# Shaping a nanobody against a Cardinium DUF4296 protein

The target was a DUF4296 domain-containing protein from the bacterium Cardinium, possibly just one domain of it. The site was a largely helical surface of mixed hydrophobic and polar residues, with an adjoining tyrosine-bearing loop.

Target sequence: MKKIATILFTLLLLYWTRNAPFTTAFTSHTPMAIVNELVFVNVIRDLELLNSWLCNSYYPEATISILRRENQKKILALYQIDAQSFNQSTKYYLEDSSERALEVYRKVYQALKELSI

Starting nanobody: EVQLVESGGGLVQPGGSLTLSCAASGFTFRKHNMAWYRQAPGKKRELVAGIMGVGVTIYMDSVKGRFTISRDNAKNSVYLQMNSLRAEDTAVYYCATLLFRGGEFYTVWGQGTLVTVSS

A model of the two together, with the target as the first chain:
């Protein structure tokens, strides 16, 4: 329960960062692209690590928020994922199905456990 | 056991350069985020620069353009190249990584290496 609650709390923080506007190109006939589950799990793991890292600093929240947004963009770019695809994938995996959300949670938790040793 | 060992600190004149090294052991280095923090006298410890396992780098504004973080996964080492040093960079510098155990993050710190920037 505590382990699942910790991940749920952290994923709630990711929902806040995900709520940035869909302002990608109006020229976009960008197809809806749901990111592969393994890739999505790895992105969430890396975003969790980023957030924990920034929260380990004594900077003001405004500074942390800017750093979070800027470095989230870098992480997504590394995986070749634009903000629209990430937002759509977040909806698909975490909002649209409790079963998919739980499965992603478990996989993110397991991926984080590999960083214990 | 997890160990982080810093080296390369010392006394340097303003405008000078210094390279800090951190040798890591006891965990899968290539997957872990590594960071340099510093603590100046009378101040709280602060993040200076970080490098993720996937290669993304972070810098605080006060060091952007002057400091470069890098890693060598073959040597399980992380480096901080510090150029154009200023008196305000005087601090104990700590290598750090995050571990995830029991559903929580915690930080492993090295012992620190002193950097003094003075005429």

Every structure and binding effect described here was predicted by computer, not measured. Numbering runs sequentially along each chain and follows no antibody scheme.

At the outset, the binder's three variable loops, the CDRs, converged around target Trp53, while its framework met target Tyr58 and Tyr59. A script made each variant from the best design so far, the incumbent.

## The helical face and the target's C-terminus

The first variant combined A35F in CDR1 with T107Y in CDR3, and it ranked worse. Binder Ala35 had rested against target Trp53, and binder Thr107 had hydrogen-bonded to target Asn56. The variant could not be placed reliably on the target, so its contacts were unknown. Two large rings may have crowded the interface.

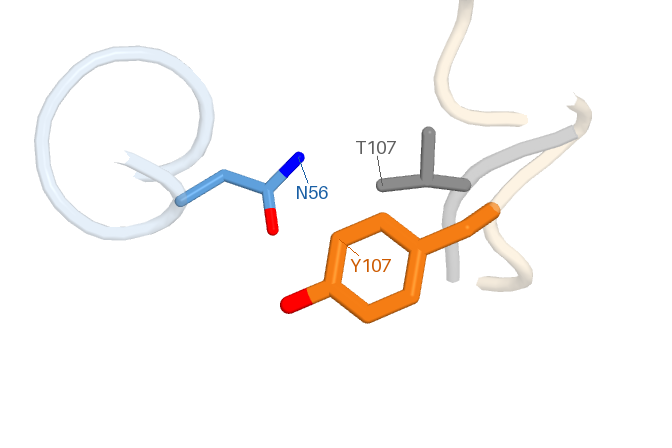
T107Y is shown near target Asn56, with the variant laid onto the earlier pose, the old side chain gray, the new one orange and the target blue. The close-ups each come from a single predicted structure, whose polar contacts are dashed; the text counts only contacts that most of the models share.

F29D, in CDR1, greatly improved predicted binding and gave a new incumbent. Binder Phe29 had lacked a stable contact, whereas Asp29 formed a backbone-to-backbone hydrogen bond with the target's terminal Ile117. Binder His32 meanwhile let go of target Leu115. Because the new bond used the main chain, aspartate probably helped by changing how the loop sat.

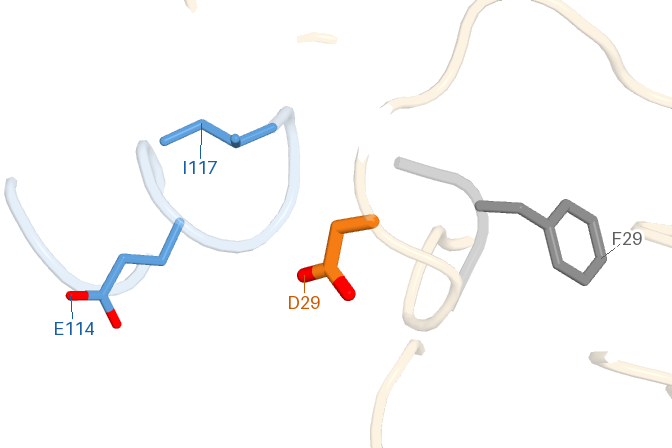
F29D is shown near target Glu114 and Ile117, with the old binder laid onto the new pose.

Pairing the reversal D29F with H32F produced a much poorer predicted binder. Binder Phe32 leaned on target Leu115, but the bond to target Ile117 disappeared, as did framework contacts with target Asn56 and Tyr58. Given the previous result, losing Asp29 plausibly explained much of the decline, though H32F was not tested alone.

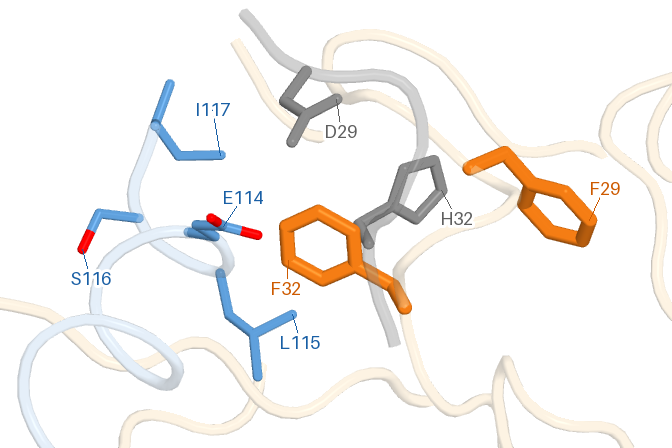
H32F and D29F appear beside target residues Glu114 through Ile117.

## CDR3 and neighbouring positions

With G103I, in CDR3, predicted binding was reduced. Binder Gly103 had only grazed target Tyr109. Isoleucine lay against both Tyr109 and Lys3 of the target, and the backbone of binder Gly102 gained a hydrogen bond to that tyrosine. These added contacts did not explain the result; perhaps the loop needed glycine's flexibility.

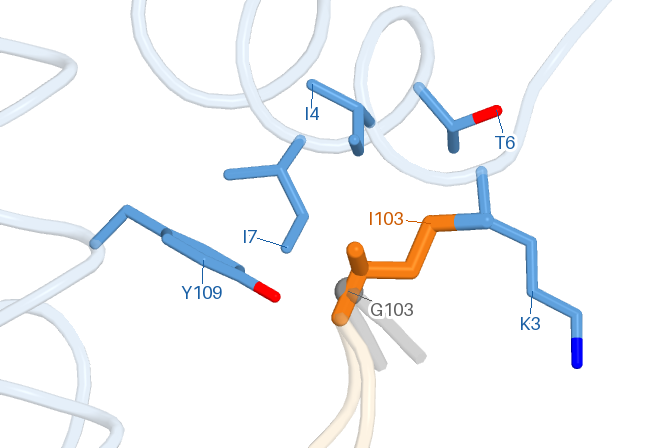
G103I is drawn with target Lys3, Ile4, Thr6, Ile7 and Tyr109.

F105D was predicted to destabilize the complex severely. The ring of binder Phe105 had nestled among target Glu48, Leu49, Ser52 and Leu112, and aspartate kept none of those contacts. Binder Leu98 also lost target Trp53, and binder Phe100 lost target Tyr109. A short carboxylate was presumably ill suited to a patch lined by leucines and another acid.

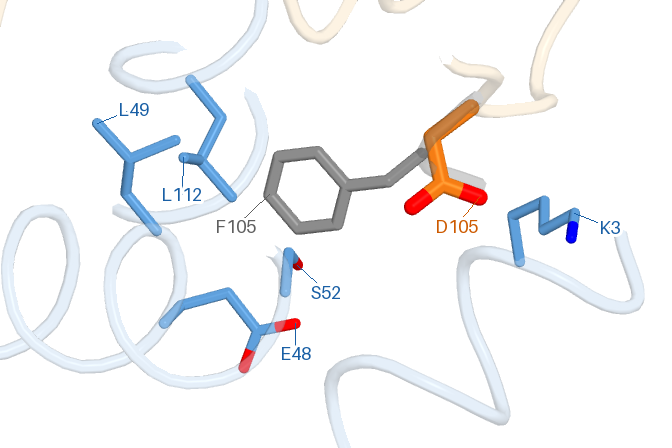
F105D is shown among target Glu48, Leu49, Ser52 and Leu112.

V54T in CDR2, together with L99P in CDR3, left predicted binding essentially unchanged, and neither was kept. Both positions stayed marginal: binder Thr54 brushed target Arg45 and Asp46, and binder Pro99 brushed target Ser116. A new contact between binder Met60 and target Leu54 brought no evident net benefit.

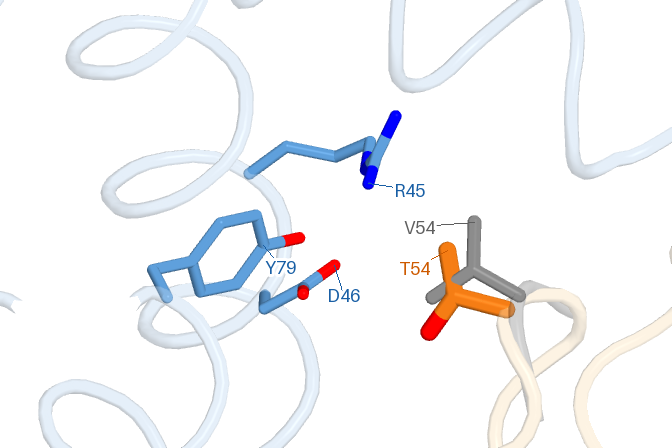
V54T appears with target Arg45, Asp46 and Tyr79.

The CDR3 substitution L98W ranked far worse. Binder Leu98 had fitted against target Leu49, Ser52 and Trp53. Tryptophan traded Leu49 for target Asn56 and hydrogen-bonded to Ser52, while binder Arg45 lost its bond to the Asn56 backbone. The bulky indole may have disturbed the neighbouring framework contact.

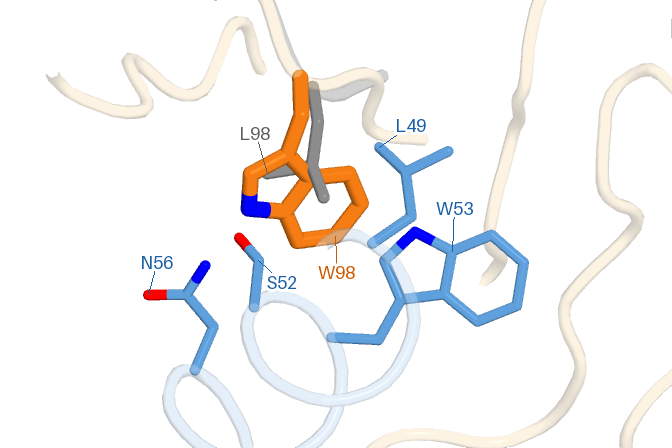
L98W is drawn against target Leu49, Ser52, Trp53 and Asn56.

L98E with G102D yielded a better predicted binder, which became the incumbent. Binder Glu98 preserved leucine's contacts with target Leu49, Ser52 and Trp53 and added hydrogen bonds to target Ser52 and Asn56. Binder Asp102 only skimmed target Lys3 and Tyr109. Glutamate, with its slim nonpolar stem and polar tip, seemed to suit this mixed surface, although the two substitutions were never separated.

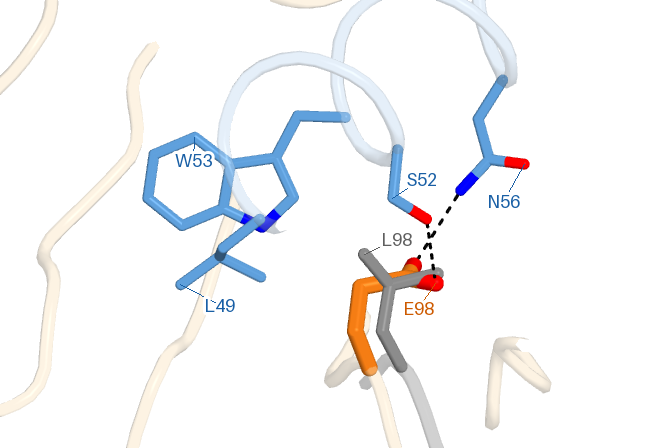
L98E is drawn against target Leu49, Ser52, Trp53 and Asn56.

## CDR1 and CDR2 around target Trp53

Two CDR2 substitutions, G50E and Y59Q, were expected to reduce affinity sharply. Binder Glu50 pressed on and hydrogen-bonded to target Trp53, which glycine had hardly reached, while binder Gln59 lost a faint contact with target Lys74. CDR1 gained contacts, but binder Tyr37 and Arg45 lost hydrogen bonds to the target backbone. Filling the space beside Trp53 may have displaced the framework.

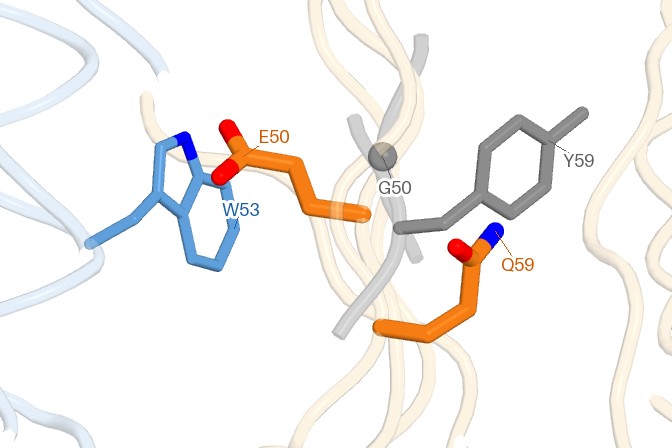
G50E and Y59Q are shown with target Trp53.

Predicted binding was greatly reduced by N33L, in CDR1. Binder Asn33 had lain against target Leu49, whereas leucine met target Trp53. Binder Glu98 lost Leu49 too, and binder Arg45 and Leu47 lost backbone bonds to target Tyr58 and Ser57, respectively. A more hydrophobic residue of similar size apparently shifted the fit well beyond its own position.

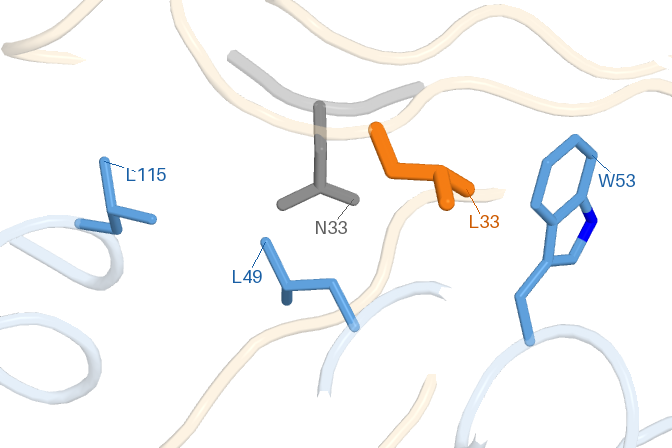
N33L appears with target Leu49, Trp53 and Leu115.

The variant carrying Y59P and F105A ranked far worse. Binder position 59 kept its slight touch on target Lys74, but binder Ala105 gave up the whole patch that phenylalanine had covered, and binder Phe100 again lost target Tyr109. The resemblance to F105D pointed to the missing ring, though proline could also have strained the backbone.

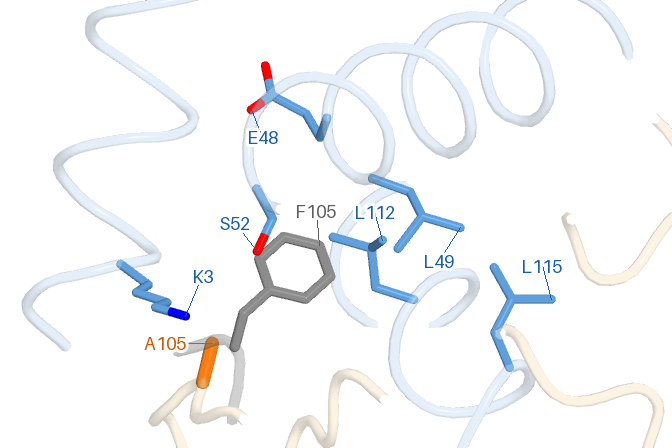
F105A is shown with target Lys3, Glu48, Leu49, Ser52 and Leu112.

I58N, in CDR2, made a much poorer predicted binder. Binder Ile58 had bridged target Trp53 and Asn71, and asparagine reached them only weakly. Framework backbone bonds to target Ser57 and Tyr58 were lost, along with binder Met52's contact with target Leu49. Gains at binder His32 and Val56 did not compensate, suggesting that close packing against Trp53 helped seat the nanobody.

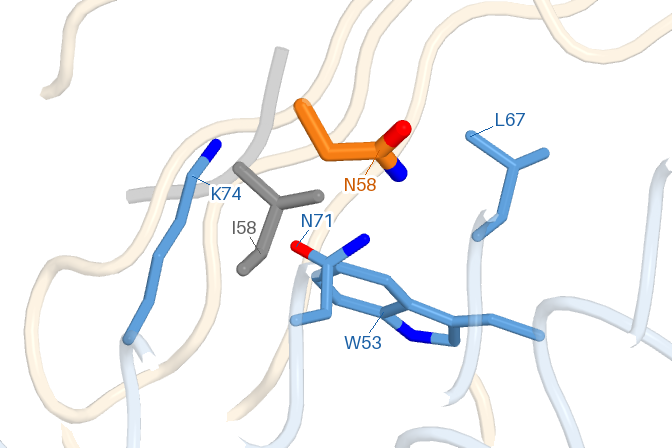
I58N is drawn with target Trp53, Leu67, Asn71 and Lys74.

Together, A35R and Y59A were predicted to destabilize the complex greatly. Binder Ala35 had sat against target Trp53, while binder Tyr59 had merely grazed target Lys74. No dependable arrangement emerged for this variant, so any explanation was tentative, but a long, charged arginine may not have fitted where a methyl group had been.

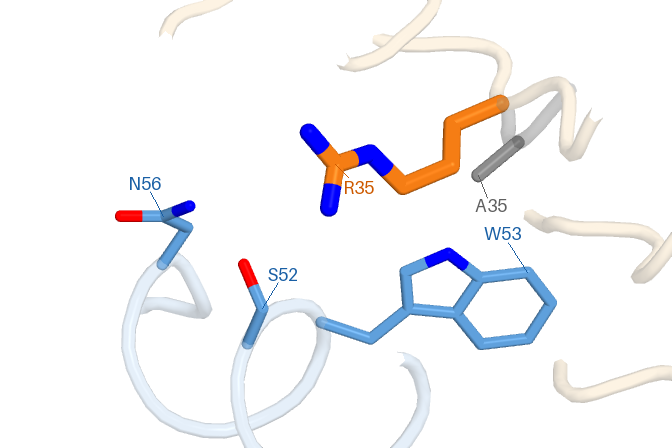
A35R appears near target Ser52, Trp53 and Asn56.

## CDR2 and the adjacent helices

The CDR2 pair I51F and V54S improved predicted binding, and this variant became the incumbent. Binder Phe51, like isoleucine, scarcely met target Trp53. Binder Ser54 replaced valine's glancing contacts with a hydrogen bond to target Asp46, and binder Tyr37 gained one to target Asn56. A small hydroxyl is a natural partner for a carboxylate, but Phe51 could also have helped by adjusting the loop.

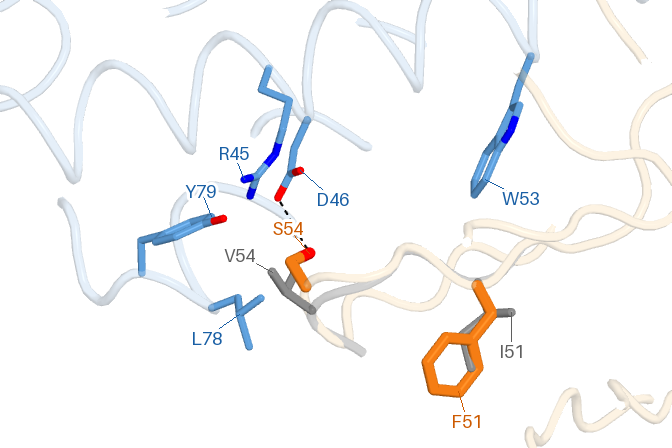
V54S and I51F are shown with target Arg45, Asp46, Trp53, Leu78 and Tyr79.

I58T ranked about level with the incumbent and was not adopted. Binder Thr58 stayed against target Trp53 and hydrogen-bonded to target Asn71, and the backbone of binder Thr57 bonded to target Lys74, while binder Tyr37 and Met60 lost some packing. Unlike asparagine, threonine shares isoleucine's branching near the backbone, which may have preserved the fit.

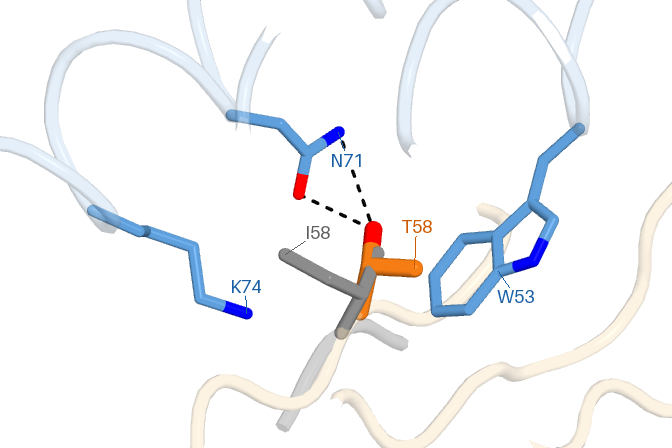
I58T is drawn with target Trp53, Asn71 and Lys74.

Predicted binding was about the same with A35V and T107S, so the incumbent stayed. Binder Val35 still met target Trp53, and binder Ser107 kept the hydrogen bond to target Asn56, although binder Tyr37 and Leu47 lost contacts in that area. These positions seemed to accept modest changes more readily than the earlier aromatic pair.

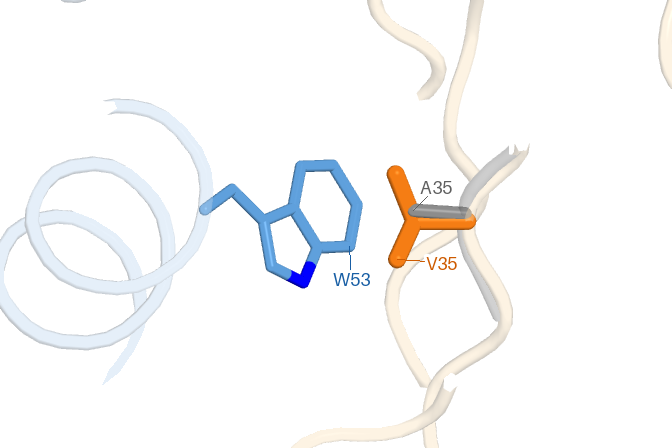
A35V appears beside target Trp53.

## The rim of the site

T28Y in CDR1 and D102E in CDR3 had no appreciable effect on expected affinity and were not carried forward. Binder Tyr28 lost a faint contact with target Ile117, which binder Phe27 now engaged. Binder Glu102 remained at the fringe of target Tyr109, and binder Leu99 lost target Ser116. These peripheral exchanges may have cancelled out.

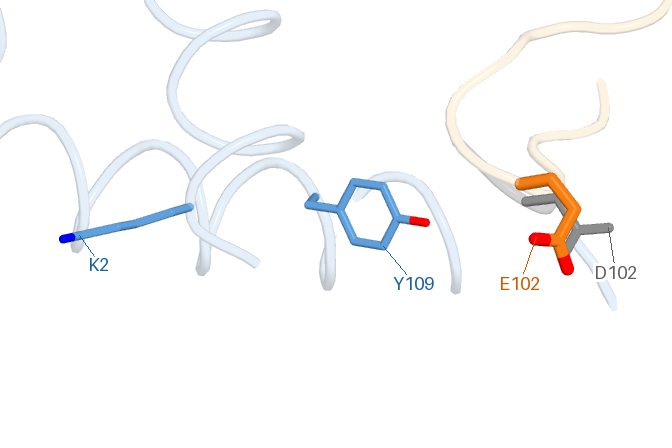
D102E is shown near target Lys2 and Tyr109.

H32G in CDR1 with S54G in CDR2 ranked about the same, leaving the incumbent in place. Binder Gly32 hardly engaged the target, and binder Gly54 lost the bond to target Asp46. Elsewhere, binder Asp61 gained a salt bridge to target Lys74 and binder Val56 met target Tyr79, while binder Leu47, Ile58 and Met60 lost contacts. The serine's hydrogen bond therefore appeared dispensable, or at least replaceable.

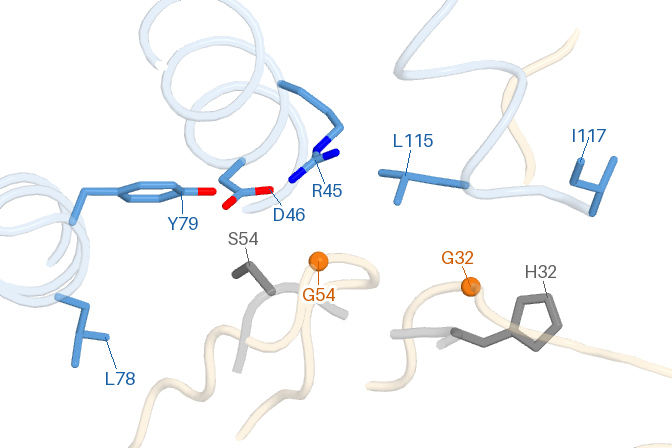
S54G and H32G are drawn with target Arg45, Asp46, Tyr79, Leu115 and Ile117.

## The whole interface

The best design carried F29D, I51F, V54S, L98E and G102D. It ranked far better than the starting nanobody, and its interface was predicted with confidence.

Final sequence: EVQLVESGGGLVQPGGSLTLSCAASGFTDRKHNMAWYRQAPGKKRELVAGFMGSGVTIYMDSVKGRFTISRDNAKNSVYLQMNSLRAEDTAVYYCATELFRDGEFYTVWGQGTLVTVSS

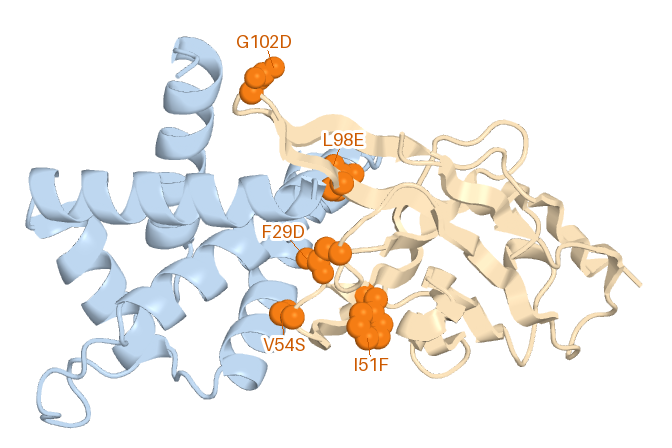
The final complex is shown with the target pale blue, the binder pale orange and the side chains that differ from the start as orange spheres.

What did this target want from a binder? Around target Trp53, the predictions favored a close fit: a small residue at binder position 35, isoleucine or threonine at 58, and retention of Asn33 and probably Gly50. Binder Met52 and the framework residues Tyr37, Arg45 and Leu47 completed this surface, and several poor variants lost framework hydrogen bonds to the target backbone.

In CDR3, they favored phenylalanine at 105 against target Leu49 and Leu112, with binder Phe100 alongside, and glycine at 103. Glutamate at 98, introduced with Asp102, offered both packing and hydrogen bonds, while a small hydroxyl residue at 107 served target Asn56. In CDR1, aspartate at 29 was strongly preferred to phenylalanine near the target's C-terminus. Binder positions 28, 54, 99 and 102 appeared permissive in the pairs tried.

The predictions argued against removing the ring at binder position 105, placing leucine at 33 or asparagine at 58, and putting bulky side chains at 98, 103 and probably 35 and 50. A new local contact was a poor guide on its own, especially when established contacts elsewhere came undone.